Substitutions in a minibinder against a guanylate kinase-like protein

The surface covered by the binder lay on a guanylate kinase-like domain-containing protein from Candidatus Pacearchaeota. It comprised a loop bearing proline, threonine and basic residues, an aromatic patch where two strands meet at a turn, and a helix with the loop leading into it.

Target sequence: MKSLVICGPSGVGKTTVLNLFQERNPSYVEPVSYYTRPTRKDDKSKYVHLSPLEFRQKEVRGEFICVSQFLGWKYGLPLSEIQTIKKGGSKLLMDYSLENLHLLVNLKEQLNALFVYLLPKNNEILLGRLRTRSDSSFAEVRYEKALREIRTRSDSLNWAHIDRELINEDLDLTIRCLEKMVSI

Starting minibinder, 93 residues: MKYELTDAFYAEEMGSLVVVVEIEDEKTGKIYEFRLFLTKKGKLKVYPEESEEAKKIKKIFLKIGKEAKPSDDEEEMLKEVKKIVKKVVKELN

Here is the predicted structure of the unmutated complex.
């Protein structure tokens, strides 16, 4: 059984897929992620906000297995939680950005992780999800970014690390496909 | 110069709309990224990466941002930021 890392654009359904996959596969555990970016309404509960000072203190103490940065905002994946998952016989389950995927590559073999990129069935479904899950005021901005990411995904230096693409049309079928992929 | 908004959200703890914008110099292909923070009182803050070109663009953002209208409505705040970005890019051209 492989650990699972899900990539894909905003609005593709990553959170729903992760939640249902974990429900059906309770040996998979999603770690906490830390960040310094200002909070959003749609931040999931596994995302924990830290002040820049709190983040720096954890970073100096070596508490993060990887750290990414965007415009001065930092994001950290905790070392201790991943070690606890491995010791407990659990598998890692998480989402991660294609842009930063290189930060997880050293862990791919250590974690025996499968990197899967989710695609929407079509643009109308993608936009509809963004309007339902996000404040409609910002859905257009996120939709345009998601479309660009999809169109240019093979141009990313990190694309070579993606093992499989999967269209997320029917949620149950998506989960069964992922279950089959992690068993090989 | 052209631009793209790549993220937008309201930060309750800051009382501000946060917008991430990319400005591309079409002649060189260089991309400048800015975090824009617009308060409900109509104050614009701009955080560029360090460069002399980014500092020049920041000054133009701050000049034009003085025209921003106060608003409690997130949709109107986003429209104000879009208007500011469009004017900044027009001035850069």
């Amino acid at each position: 059984m492989k650990s699972l890392v899900i990539c894909g654009p905003s609005g593709v359904g990553k959170t729903t897929v992760l939640n249902l996959f974990q429900e059906r596969n309770p040996s998979y555990v999603e770690p906490v992620s830390y960040y310094t970016r200002p909070t959003r309404k749609d931040d999931k509960s596994k995302y924990v906000h830290l002040s820049p000072l709190e983040f720096r203190q954890k970073e100096v103490r070596g508490e993060f297995i990887c750290v990414s940065q965007f415009l001065g905002w930092k994001y950290g994946l905790p070392l201790s939680e991943i070690q606890t998952i491995k010791k407990g016989g659990s598998k890692l389950l998480m989402d991660y950005s294609l842009e930063n995927l290189h930060l997880l590559v050293n862990l791919k073999e250590q974690l025996n992780a499968l990197f899967v990129y989710l695609l929407p069935k079509n643009n109308e479904i993608l936009l509809g999800r963004l309007r339902t899950r996000s404040d409609s005021s910002f859905a257009e901005v996120r939709y345009e970014k998601a479309l660009r990411e999809i169109r240019t995904r093979s141009d990313s230096l990190n694309w070579a690390h993606i093992d499989r693409e999967l269209i997320n049309e029917d949620l149950d079928l998506t989960i069964r496909c992922l279950e089959k992929m992690v068993s090989i | 110069m052209k631009y793209e908004l790549t993220d937008a959200f309201y930060a309750e703890e800051m009382g501000s709309l946060v917008v991430v914008v990319e400005i591309e110099d079409e002649k060189t292909g260089k991309i400048y990224e800015f975090r824009l923070f617009l308060t409900k009182k109509g104050k614009l803050k701009v955080y560029p990466e360090e460069s002399e070109e980014a500092k020049k663009i920041k000054k133009i953002f701050l000049k034009i941002g003085k025209e921003a209208k106060p608003s409690d409505d997130e949709e109107e705040m986003l429209k104000e930021v879009k208007k500011i970005v469009k004017k900044v890019v027009k001035e850069l051209n």

All structures and binding effects here were predicted from modelled interfaces, and none was measured. Each variant was built on, and compared with, the best design up to that point, called the baseline.

The substitution E49G removed a binder loop side chain that only grazed target L71. The predicted outcome for binding, against the baseline, was a wash. G49 made no lasting contact with the target, while elsewhere binder E75 settled against target S137. The glutamate at position 49 had probably contributed little, and the starting design remained the baseline.

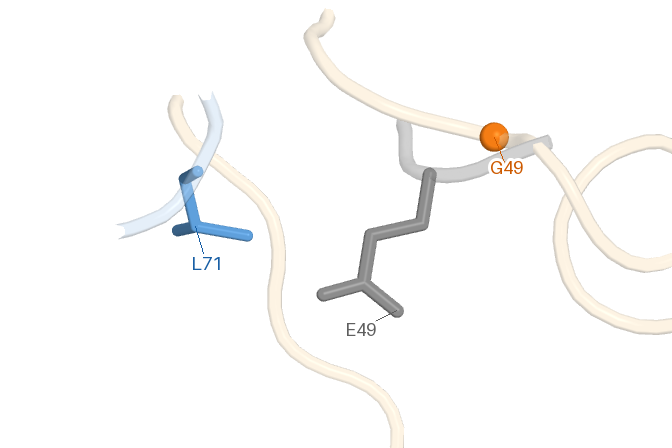
E49G beside target L71, with the old side chain in gray, the new residue in orange and the target in blue. The close-ups each come from a single predicted structure, whose polar contacts are dashed; the text follows the consensus of the predictions, so the two can differ.

E13Y replaced a binder loop glutamate that rested on target P38 and hydrogen-bonded to both the backbone and the side chain of T39. Set against the baseline, the variant was computed to be worse. The tyrosine could not be placed reliably. A likely reason was that a bulky ring could not reproduce the hydrogen bonds of a carboxylate, and E13 stayed.

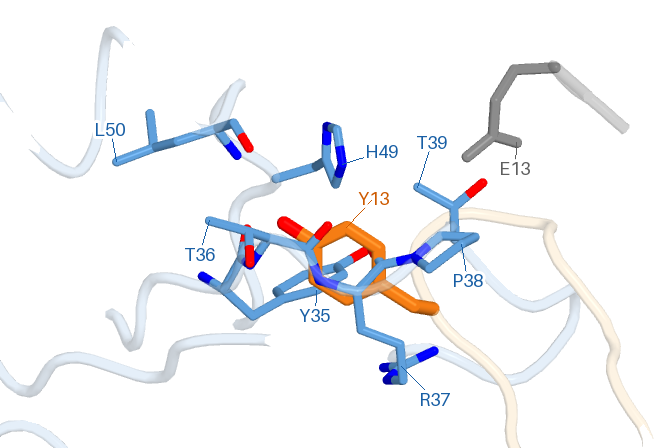
E13Y laid onto the earlier design's pose, among target Y35, T36, R37, P38, T39, H49 and L50.

In the binder's second helix, E75K reversed the charge of a residue that lightly brushed target S137. The modelled result for binding was an improvement. K75 packed against S137, and binder P48 gained contact with target L71. The long lysine chain may have reached the serine more easily, although no new salt bridge appeared to explain a preference for positive charge. E75K was carried forward.

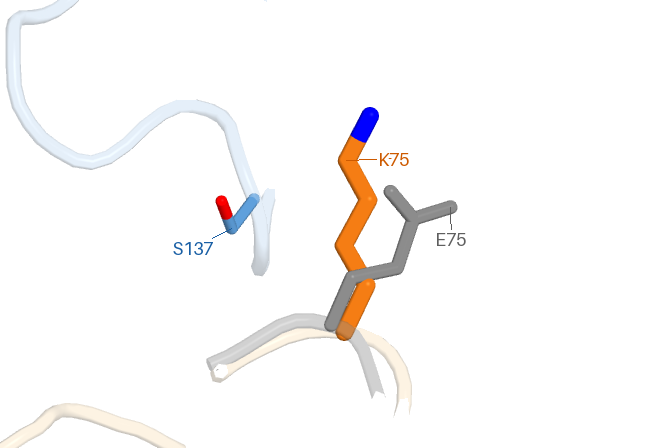
E75K beside target S137.

F9K put a lysine in the binder's first strand, where phenylalanine had lain against target R37, P38 and R40. In predicted binding, the advantage went to the baseline by a wide margin. No dependable arrangement emerged for K9. The substitution presumably gave up aromatic packing while bringing a positive charge close to two arginines, and it was dropped.

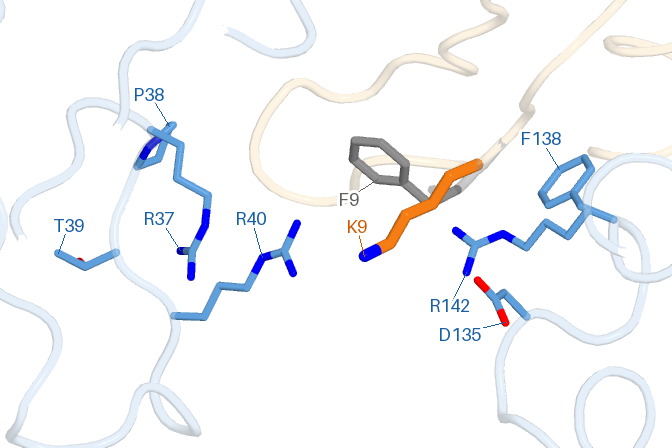
F9K among target R37, P38, T39, R40, D135, F138 and R142.

K75L exchanged the binder lysine that packed against target S137 for a leucine. According to the prediction, this variant bound the target less well than the baseline. Its geometry was uncertain, but a branched hydrophobic side chain may have been a poor match for this polar spot. K75 was retained.

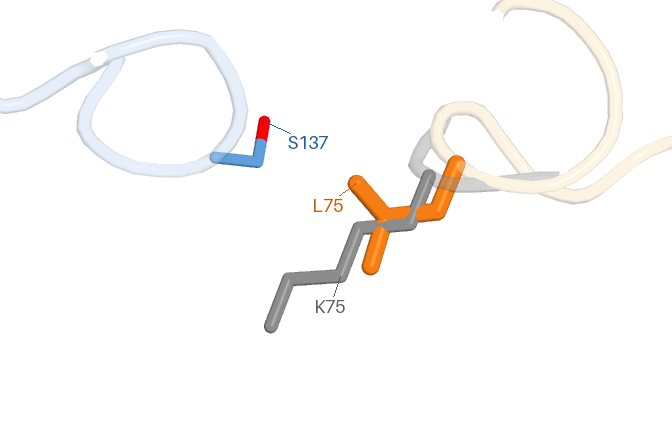
K75L beside target S137.

D7N neutralized an aspartate in the binder's first strand that formed salt bridges with target R40 and R142. Our calculations indicated that it strongly disfavored complex formation. The asparagine's position could not be settled. Because asparagine is nearly the same size and shape as aspartate, the loss pointed to the negative charge between the two arginines as the important feature. D7 stayed.

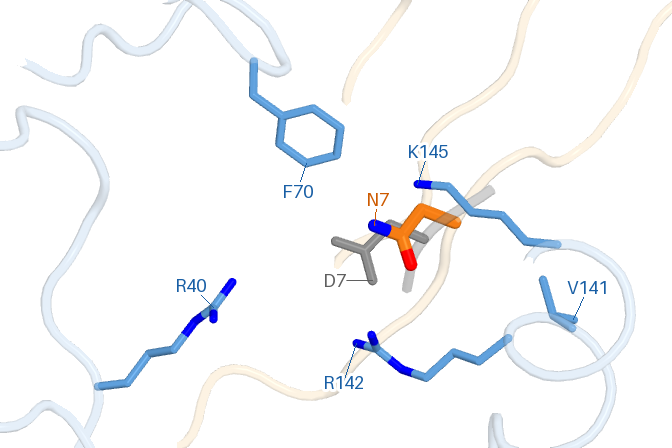
D7N among target R40, F70, V141, R142 and K145.

E4F introduced an aromatic ring near the start of the same strand, where glutamate had packed against target R148 and formed a salt bridge with it. With the baseline as the point of comparison, the predicted binding outcome was a large gain. F4 lay across E144, K145 and R148 of the target helix. These charged residues have hydrocarbon stems, and covering them with a ring was probably worth more than the single ion pair. E4F joined E75K in the baseline.

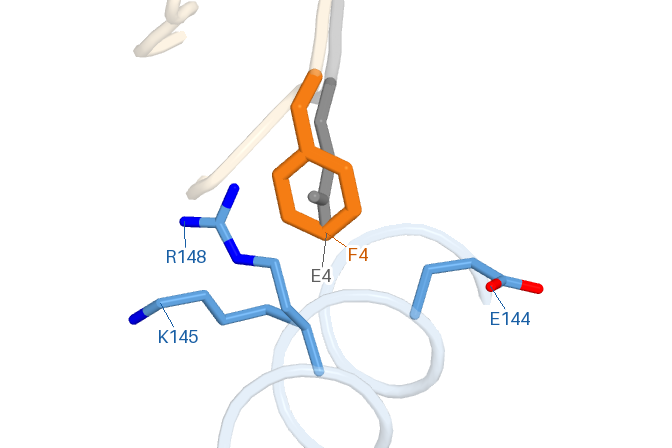
E4F with target E144, K145 and R148.

E22Q converted an acid to an amide in the binder's second strand, at a residue salt-bridged to target R148. Relative to the baseline, the variant came out far worse in the calculation. Q22 still reached R148, but with a neutral hydrogen bond, and binder T6 lost its contact with target K145. The charge pairing appeared to matter, perhaps especially now that position 4 no longer offered R148 an acid. E22 was kept.

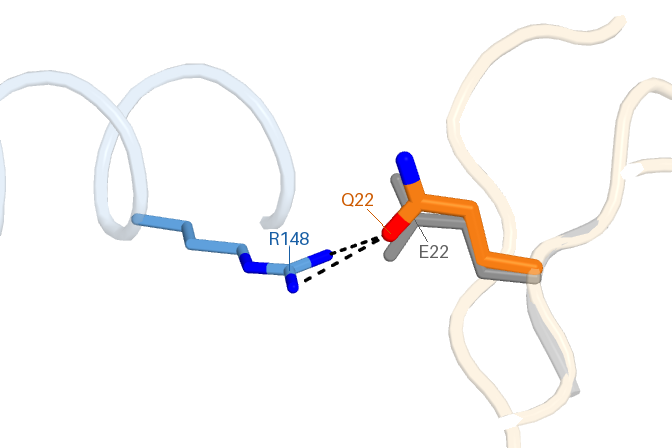
E22Q beside target R148.

Also in the second strand, V20D placed an acid where valine had packed against target F70 and W73. The computed effect on binding was an improvement. D20 itself only skimmed target F70 and L71, but the interface shifted around it. Binder R35 gained a hydrogen bond to the backbone of target F70, binder F9 gained packing with target W73, and binder E13 with target T39. Contacts were lost between binder F9 and target R37, and between binder E33 and target L71. The aspartate's own contacts did not explain the benefit, which may have come from this rearrangement. V20D was carried forward.

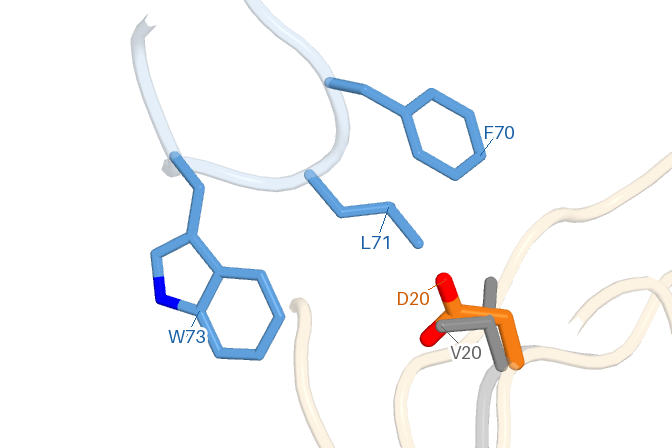
V20D with target F70, L71 and W73.

Y47I replaced a tyrosine in the binder's fourth strand that leaned on target L71 and G72. For predicted binding, variant and baseline were roughly tied. I47 kept only a glancing contact with L71, which suggested that the tyrosine's packing had added little. The baseline retained Y47.

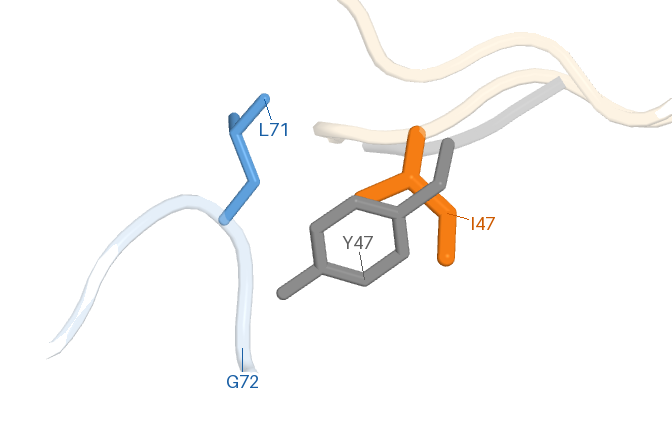
Y47I beside target L71 and G72.

R35F altered an arginine in the binder's third strand that hydrogen-bonded to the backbone of target F70 and L71 and lay against L71 and W73. The variant was predicted to bind far worse than the baseline. Modelling gave no trustworthy placement for F35. A phenyl ring cannot donate those hydrogen bonds, and its rigid bulk may also have fitted badly. The substitution was set aside.

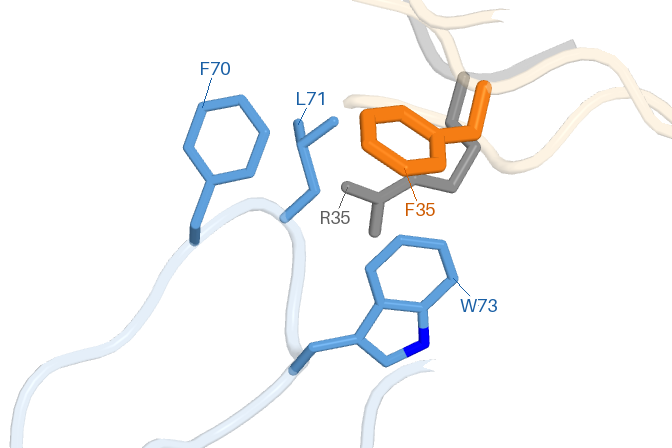
R35F with target F70, L71 and W73.

R35L put an aliphatic side chain in place of that same arginine, with its backbone hydrogen bonds and its packing at the target's turn. The calculations indicated that it disfavored complex formation. L35 packed against target F70, L71 and W73, and binder D20 gained packing with target F70. Leucine seemed easier to accommodate than phenylalanine, but hydrophobic contact apparently did not repay the lost hydrogen bonds. R35 stayed.

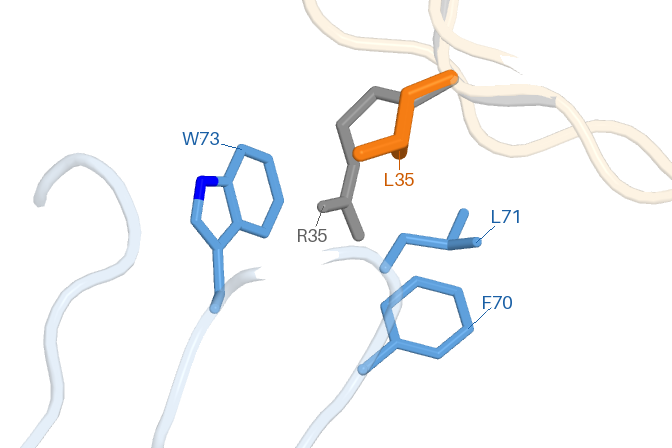
R35L with target F70, L71 and W73.

F4S swapped the binder ring spanning target E144, K145 and R148 for a small polar side chain. The expected binding outcome, compared with the baseline, was a large loss. S4 made only a hydrogen bond to R148, and binder E13 lost its packing against target T39. Together with the earlier glutamate, this suggested that broad coverage of the helix counted for more here than a polar link to R148. F4 was kept.

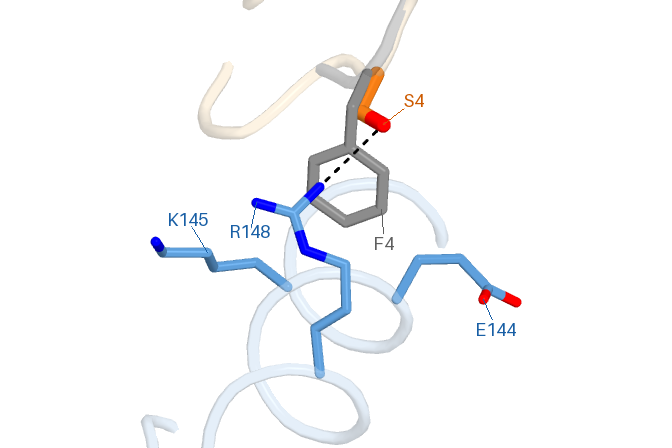
F4S with target E144, K145 and R148.

E13W placed tryptophan at the binder loop position where glutamate packed against target P38 and T39 and hydrogen-bonded to the threonine's backbone and side chain. With the baseline as reference, the prediction was worse. W13 touched only P38, binder F9 lost its own contact with that proline, and binder Y10 gained one with target F138. As with tyrosine, an aromatic ring seemed unable to stand in for the hydrogen bonds to T39, and E13 remained.

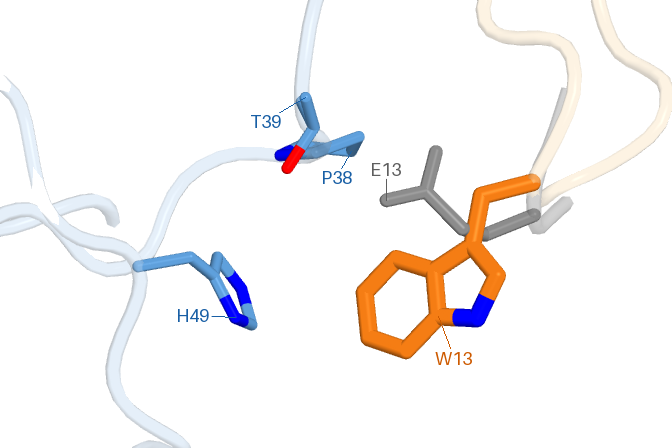
E13W with target P38, T39 and H49.

Y47R brought a positive charge to the binder position where tyrosine rested on target L71 and G72. The modelled result was essentially no change in binding. R47 packed against L71 and hydrogen-bonded to its backbone, but no longer touched G72. With tyrosine, isoleucine and arginine faring alike, the position appeared tolerant, and the baseline stood.

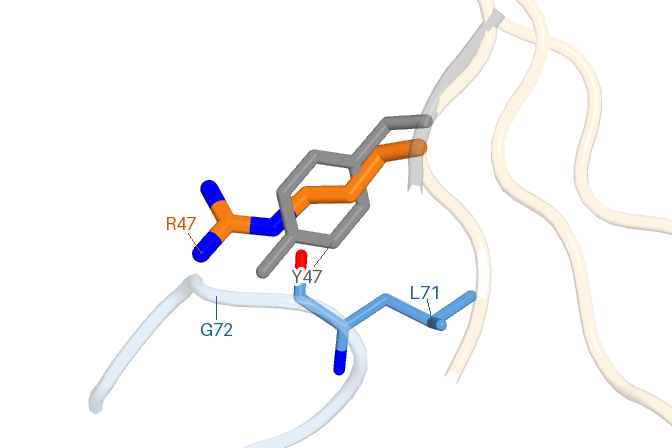
Y47R beside target L71 and G72.

D7I substituted a branched hydrophobic residue for the binder aspartate paired with target R40 and R142. In computed binding, the advantage lay with the baseline. I7 made only faint contact with target V141. Binder A8 lost its backbone hydrogen bond to target R142, and binder E74 came close to the like-charged target D135. Loss of the salt bridges was again the likely cause, though the contacts did not explain why isoleucine cost less than asparagine had. D7 was retained.

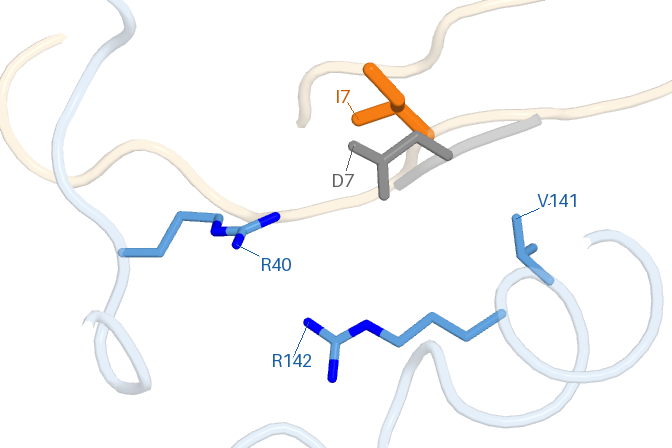
D7I with target R40, V141 and R142.

The best design overall carried E4F, V20D and E75K. It was predicted to bind far better than the starting design, and its interface was modelled with confidence.

Final sequence: MKYFLTDAFYAEEMGSLVVDVEIEDEKTGKIYEFRLFLTKKGKLKVYPEESEEAKKIKKIFLKIGKEAKPSDDEKEMLKEVKKIVKKVVKELN

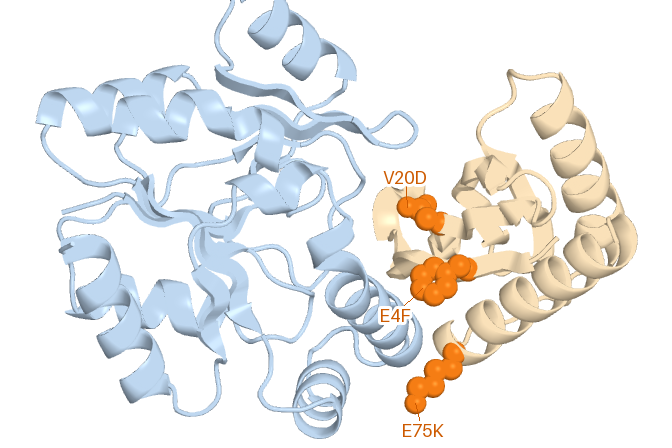
The whole final complex, with the target in pale blue, the binder in pale orange and the side chains changed by E4F, V20D and E75K as orange spheres.

Against this target, the predictions favored acids at binder position 7, facing target R40 and R142, and at position 22, facing target R148. Even the closely matched amides were very costly there. They favored phenylalanine at position 4, across the side-chain stems of the target helix, and at position 9, against target P38, R40 and W73. They also favored specific hydrogen-bonding partners: glutamate at position 13 for target T39, and arginine at position 35 for the backbone of target F70 and L71.

Lysine was preferred to glutamate or leucine at binder position 75, and aspartate to valine at position 20, the latter probably for indirect reasons. Positions 47 and 49 tolerated the substitutions tried. The predictions argued against neutralizing the salt-bridging acids at 7 and 22, shrinking the ring at 4, putting a positive charge at 9 beside the target's basic loop, and trading the hydrogen bonds at 13 or 35 for hydrophobic bulk.